Student: What surface of the target does this antibody Fv cover?

Tutor: It covers a patch of strands and loops on NirD, the nitrite reductase small subunit from an Acidobacteriota bacterium, where hydrophobic side chains lie among histidines and arginines. All structures and binding effects here are computational predictions, not experimental measurements.

Student: The target sequence is: MRWVRVAAADEVPDGRGRAFSAGDLRIALFRDGDTWHAIDESCPHEGTSLAAGVLHEGRVICPLHAWVFDVRTGQCPRGTHEGVRVYATRCEDGWVEVQTP

The starting design, numbered sequentially along each chain, is: VH: EVQLVESGGGVVQPGRSLRLSCAASGFTVEDYLMHWVRQAPGKGPEWVAVIIKYTDYTHSADSVKGRFTISRDNSFNTLYLQMNSLGPEDTAVYYCAREREPTPESPGPSGFEFWGQGTLVTVSS VL: QSVLTQPPSVSGAPGQRVTISCTGSSSNIGAGLYVHWYQQLPGRAPKLLIFDNNKRPSGVPDRFSGSKSGTSASLAITGLQTEDEAYYYCQSGILLSFSRVFGGGTKVTVL

Predicted complex (target, then binder):
Amino acid sequence: MRWVRVAAADEVPDGRGRAFSAGDLRIALFRDGDTWHAIDESCPHEGTSLAAGVLHEGRVICPLHAWVFDVRTGQCPRGTHEGVRVYATRCEDGWVEVQTP
Amino acid sequence: EVQLVESGGGVVQPGRSLRLSCAASGFTVEDYLMHWVRQAPGKGPEWVAVIIKYTDYTHSADSVKGRFTISRDNSFNTLYLQMNSLGPEDTAVYYCAREREPTPESPGPSGFEFWGQGTLVTVSS
Amino acid sequence: QSVLTQPPSVSGAPGQRVTISCTGSSSNIGAGLYVHWYQQLPGRAPKLLIFDNNKRPSGVPDRFSGSKSGTSASLAITGLQTEDEAYYYCQSGILLSFSRVFGGGTKVTVL
């Protein structure tokens, strides 16, 4: 497990998401105030970018299929479909880092 | 058995409001994409609005945006359509519909597999 | 007016094959979004006839079939029967949107 710098903190508008590389991984990084959430970028269905999804009350909604993922757990709120991986985040000196395996 | 039953339609004057209900049974409405669809006399269906499963996030057709609001009451298993500033162009039969749940092999957006019988809204002076 | 374009009517004799076209654009069918078909009998709600381009719900006879190519889709009815006289609507989504769009409908008349 290691910390990888992925973005300047101001690269992601509040309430929005952007896709970044974290080493060999593609992640969707969401900002919710001073809290950051990193999940797999690809929706499990067809690989649509979740970074383009709607962030609503701690949940991201896939823009193509309307699958819903809790950004803290990566899981469907009622467990009815496959989830996504979640990665630990931290923000130091204006930079966001993601913890990768 | 899945059932959807719309109610609340009627004759109203232009500029008035009306609230439609869709009572669901045989499934939990929160687990599905739920839609309102309307059909004006002699016309094809027109999609009106959707509420996203597991959320209160909604999206509406441009023709009703700002006037109509879809909502859901999970404790009563009921879908609603609040219709404000009604005009003659809103005269239609209003259906609630449940979208088929996609699978990994067929990831959607999918078809509307269950429909209610509809409720008629007539906007007339 | 309709985002998806269908012929207003088609007709055929019992036993014949009829097809109904549904023409969209690069923002819907042409973007790879699925096409669905509904049958509507007079005074009734629409009924899902074909979903996800070419799949039949349980209880729909195999004489109904769907296909999609490019920006267009087609519903075929083989072995046409008198009970097939109805309106048929196509439906699709829009790329990167939760909106749905319908065709204006096609009346199938059995001669």

Each step edits the parent sequence, the best design so far. What does heavy-chain Tyr54Gln in CDR-H2 do?

Tutor: It is computed to be unfavorable. The tyrosine lies against target Val68, Cys76, Pro77, Arg78 and Thr80, hydrogen bonding to Thr80 and, through its backbone, to target Arg59. The glutamine variant cannot be placed reliably, perhaps for want of that broad ring.

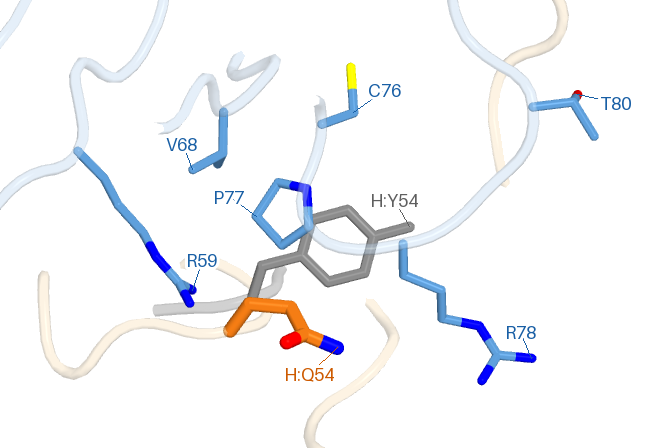
Heavy-chain Tyr54Gln is shown near target Arg59, Pro77 and Arg78, with the old side chain gray, the new one orange and the target blue. In every panel, a dashed line is a polar contact in that particular model; a bond that most other predictions lack is treated as absent in the text.

Student: And heavy-chain Thr55Trp, next door?

Tutor: This is inferior by the score. Threonine rests on target Val68, while tryptophan yields no dependable pose. The indole may be too large here.

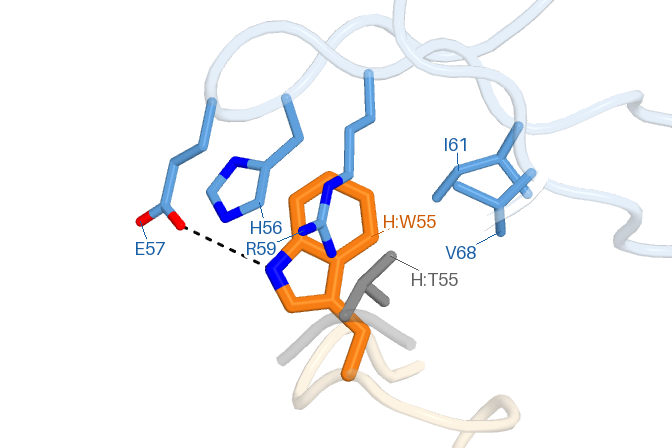
Heavy-chain Thr55Trp is shown with target Ile61 and Val68.

Student: What about heavy-chain Asp56Tyr with Tyr57Leu, also in CDR-H2?

Tutor: The pair is computed to be unfavorable, so the starting design remains the parent sequence. The aspartate hydrogen bonds to target His56 near the like-charged Glu57, and the original tyrosine covers target Val54, His56 and Ile61. The variant's geometry is uncertain, and neither substitution can be blamed alone.

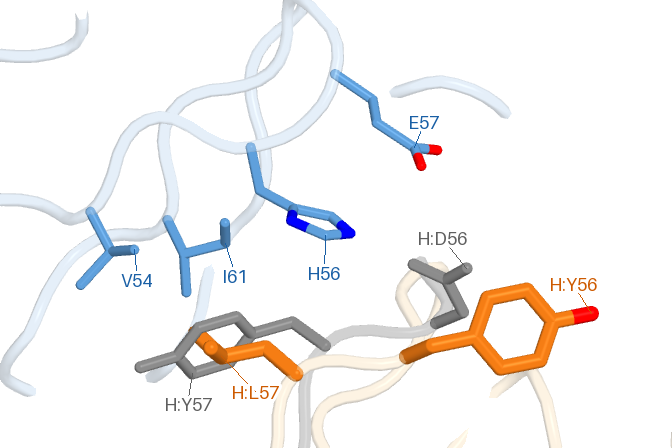
Heavy-chain Asp56Tyr and Tyr57Leu are shown with target Val54, His56, Glu57 and Ile61.

Student: How does heavy-chain Pro109Phe in CDR-H3 fare?

Tutor: It is superior by the score and enters the parent sequence. Proline grazes target Leu64, and phenylalanine only brushes Leu64 and His65. Heavy-chain Pro102 gains packing against target His65, while heavy-chain Pro107 loses it against target His45. These contacts do not clearly explain the gain.

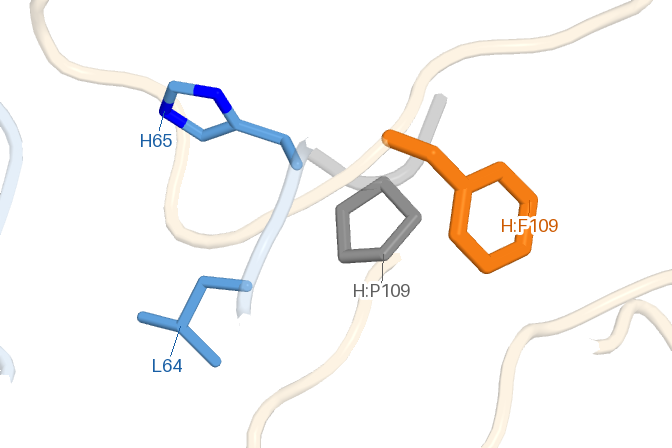
Heavy-chain Pro109Phe is shown with target Leu64 and His65.

Student: What of heavy-chain Ser106Arg with Gly108Phe in that loop?

Tutor: The score is about level, so neither is kept. Serine's backbone hydrogen bond to target His45 disappears, and arginine finds no lasting partner. Phenylalanine settles against target Leu64, which glycine only skims, but heavy-chain Pro102 leaves target His65. Gains and losses may cancel.

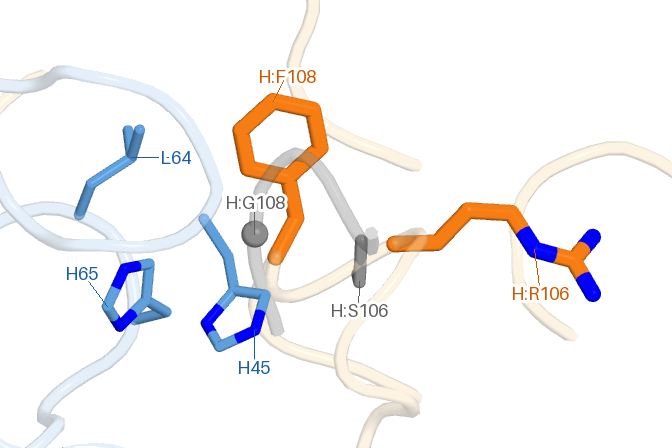
Heavy-chain Ser106Arg and Gly108Phe are shown with target His45, Leu64 and His65.

Student: What happens with heavy-chain Lys53Trp in CDR-H2?

Tutor: This substitution is computed to be favorable and is carried forward. Lysine hardly reaches target Ala66 and Val68, whereas tryptophan hydrogen bonds to the backbone of target Ala66 and packs against Ala66 and His81. An indole offers both a donor and a flat face, which probably suits this spot.

Neighbors shift too. Target Arg78 trades a salt bridge with heavy-chain Asp31 for one with heavy-chain Glu101, and gains hydrogen bonds with heavy-chain Tyr54 and the Asp31 backbone. Some CDR-H2 packing against target Ala66 and Val68 is lost.

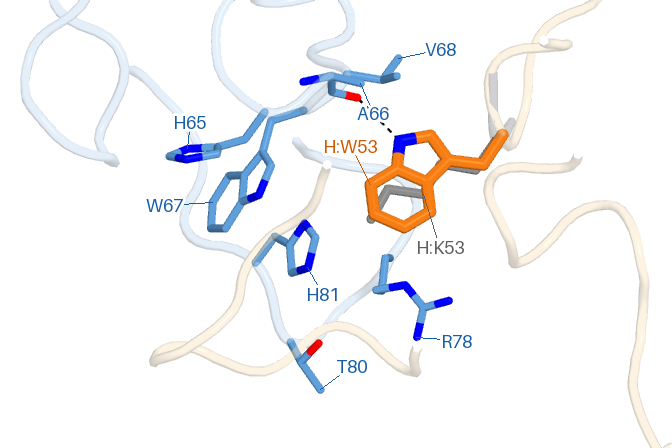
Heavy-chain Lys53Trp is shown with target Ala66, Arg78 and His81.

Student: And light-chain Tyr34Asp in CDR-L1?

Tutor: It is computed to be roughly neutral and is not retained. Neither residue keeps in contact with the target, which may be why.

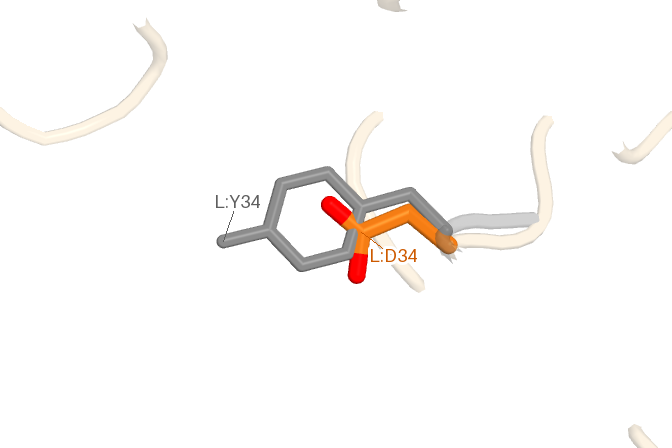
Light-chain Tyr34Asp is shown with no target residue close enough to draw.

Student: What does light-chain Phe98Leu in CDR-L3 do?

Tutor: By the score, little changes, and the parent sequence stands. Phenylalanine lies on target Val54, Ile61, Pro63 and Ala66, while leucine just reaches Ile61 and Pro63. The contacts do not explain why losing this packing is tolerated.

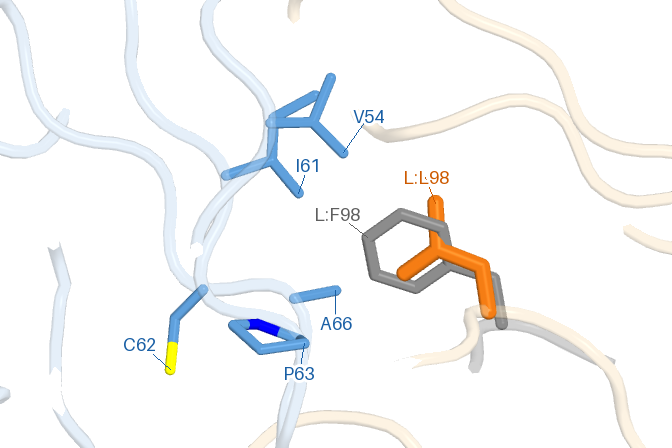
Light-chain Phe98Leu is shown with target Val54, Ile61, Pro63 and Ala66.

Student: How about heavy-chain Tyr54Arg in CDR-H2 with Pro107Leu in CDR-H3?

Tutor: That step is far inferior by the score. Arginine keeps the backbone hydrogen bond to target Arg59 but loses tyrosine's packing on target Pro77 and Arg78 and its hydrogen bond to Arg78, whose charge may repel it. Leucine meets target Leu64, replacing proline's contacts with target His45, His65 and Trp67, including a backbone hydrogen bond. Other CDR-H3 contacts rearrange, and either substitution could carry the cost.

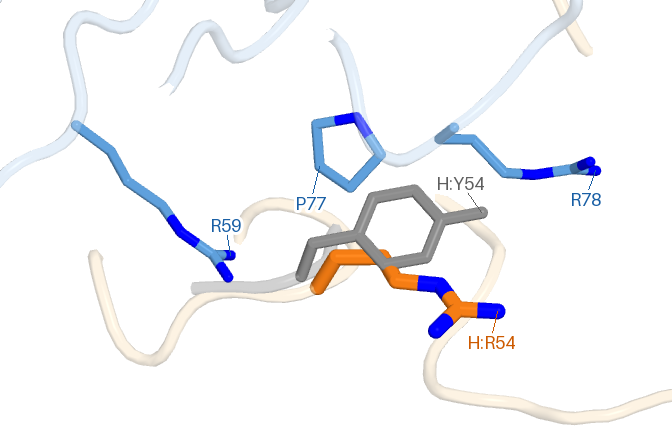
Heavy-chain Tyr54Arg is shown with target Arg59, Pro77 and Arg78.

Student: And heavy-chain Asp56Asn with Phe109Leu, in those same loops?

Tutor: Together they are computed to be favorable, and both join the parent sequence. Asparagine gives up the hydrogen bond to target His56 but removes a negative charge beside target Glu57. Leucine covers target Leu64, His65 and Ala66, as phenylalanine does by this stage, while light-chain Phe98 loses target Val54. Relief of repulsion is plausible, though neither substitution is tested alone.

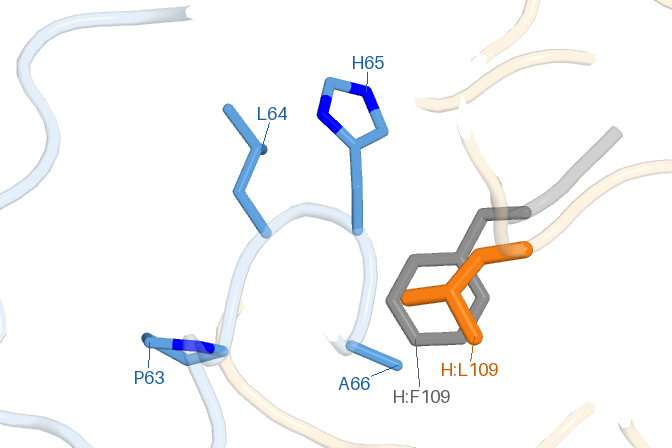
Heavy-chain Phe109Leu is shown with target Leu64, His65 and Ala66.

Student: What comes of heavy-chain Leu33Tyr in CDR-H1?

Tutor: It is computed to be strongly unfavorable. Leucine sits against target Ala66, and the tyrosine variant has no trustworthy placement. A longer, rigid side chain may crowd this spot.

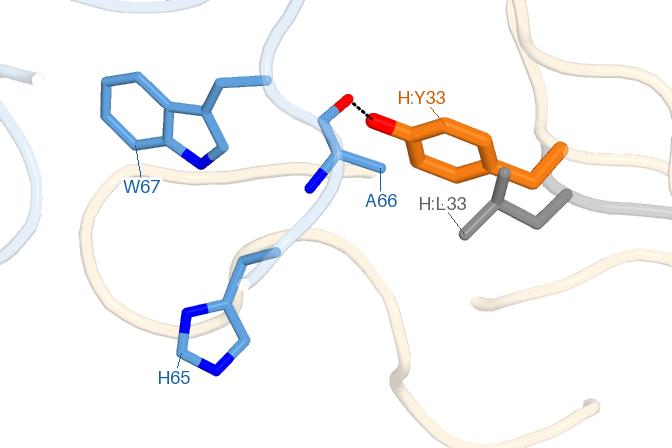
Heavy-chain Leu33Tyr is shown with target His65, Ala66 and Trp67.

Student: What about heavy-chain Thr55Leu in CDR-H2?

Tutor: The result is inferior by the score. Leucine keeps threonine's packing on target Ile61 and Val68 and adds Arg59, but heavy-chain Tyr54 loses its backbone hydrogen bond to that arginine. Taken with the tryptophan variant, this suggests that extra bulk disturbs the loop's fit.

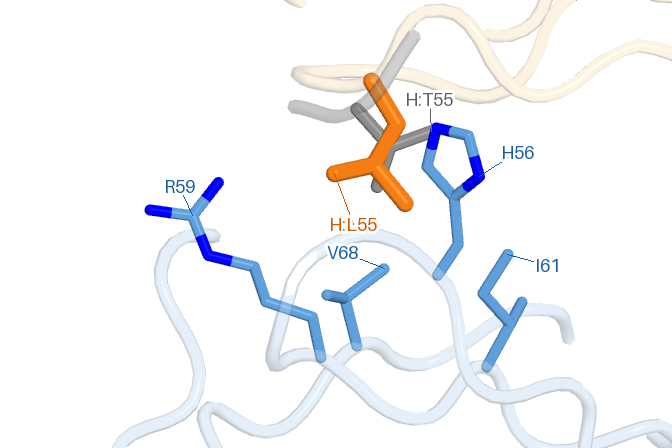
Heavy-chain Thr55Leu is shown with target Arg59, Ile61 and Val68.

Student: How do heavy-chain Gly108Ser in CDR-H3 and light-chain Phe98Gly in CDR-L3 fare together?

Tutor: By the score they are far inferior. The original glycine skims target His65, and phenylalanine covers target Ile61, Pro63 and Ala66. No reliable pose emerges for the variant. Removing the ring may leave that hydrophobic patch bare, but serine could also strain CDR-H3.

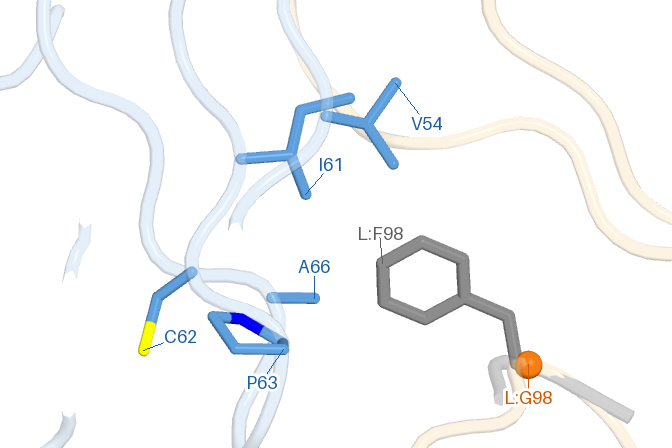
Light-chain Phe98Gly is shown with target Ile61, Pro63 and Ala66.

Student: And heavy-chain Pro102Glu in CDR-H3?

Tutor: This step is superior by the score and gives the new parent sequence. Proline simply rests against target Arg78. Glutamate forms a salt bridge with it, and both hydrogen bonds to and packs against target His81, so complementary charge probably helps. Heavy-chain Trp53 shifts its packing from target Ala66 to Arg78 and His81, heavy-chain Ile52 picks up target Ala66, and heavy-chain Pro107 loses packing on target His65 and Trp67.

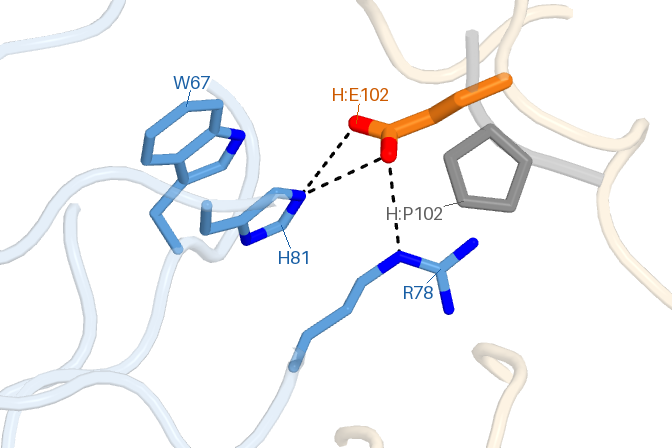
Heavy-chain Pro102Glu is shown with target Trp67, Arg78 and His81.

Student: What does heavy-chain Leu109Pro, restoring the starting residue, do?

Tutor: It is computed to be about neutral, so leucine stays. Both residues lie against target His65, and heavy-chain Glu102 gains a hydrogen bond to target Thr80. The earlier benefit of replacing proline may depend on the surrounding sequence.

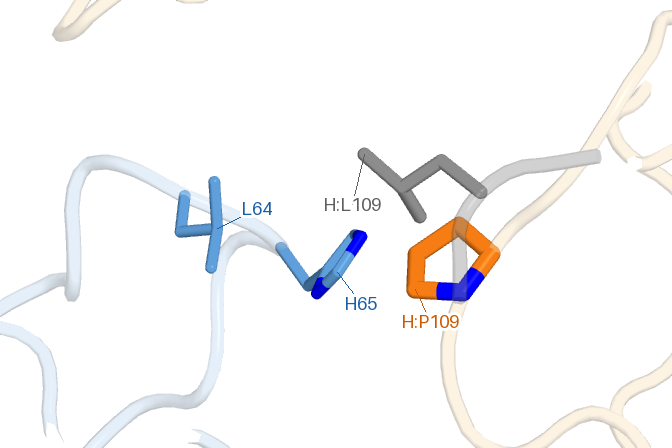
Heavy-chain Leu109Pro is shown with target Leu64 and His65.

Student: Which design is best overall?

Tutor: The one with heavy-chain Lys53Trp, Asp56Asn, Pro102Glu and Pro109Leu is far superior to the start by the score, and its interface is predicted with moderate confidence.

Its sequence is: VH: EVQLVESGGGVVQPGRSLRLSCAASGFTVEDYLMHWVRQAPGKGPEWVAVIIWYTNYTHSADSVKGRFTISRDNSFNTLYLQMNSLGPEDTAVYYCAREREETPESPGLSGFEFWGQGTLVTVSS VL: QSVLTQPPSVSGAPGQRVTISCTGSSSNIGAGLYVHWYQQLPGRAPKLLIFDNNKRPSGVPDRFSGSKSGTSASLAITGLQTEDEAYYYCQSGILLSFSRVFGGGTKVTVL

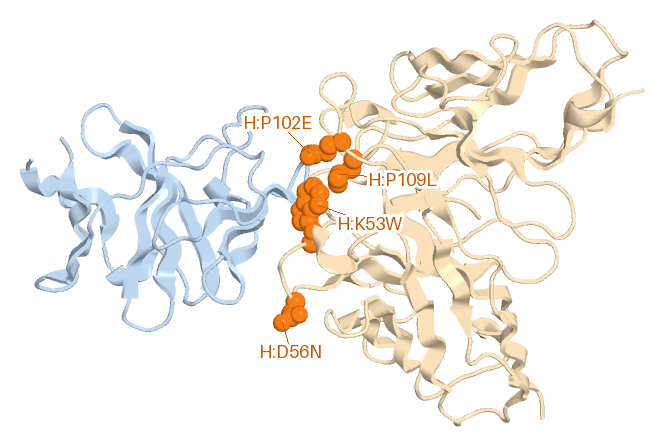
The whole final complex is shown with the target pale blue, the binder pale orange and the side chains that differ from the start as orange spheres.

Student: So what does this target want from a binder?

Tutor: Around target Arg78 and His81, the predictions favor acids and aromatic rings: heavy-chain Glu101, Glu102, Tyr54 and Trp53, the last also bonding to the target Ala66 backbone. Over target Val54, Ile61, Pro63 and Ala66, they favor hydrophobic cover from heavy-chain Leu33, Ile52 and Tyr57 and light-chain Leu96 and Phe98, where leucine is also tolerated.

They disfavor added bulk at heavy-chain positions 33 and 55, and loss of the ring at heavy-chain 54. Less certainly, since the evidence comes from paired substitutions, they favor a neutral residue such as asparagine beside target Glu57 and avoiding glycine at light-chain 98.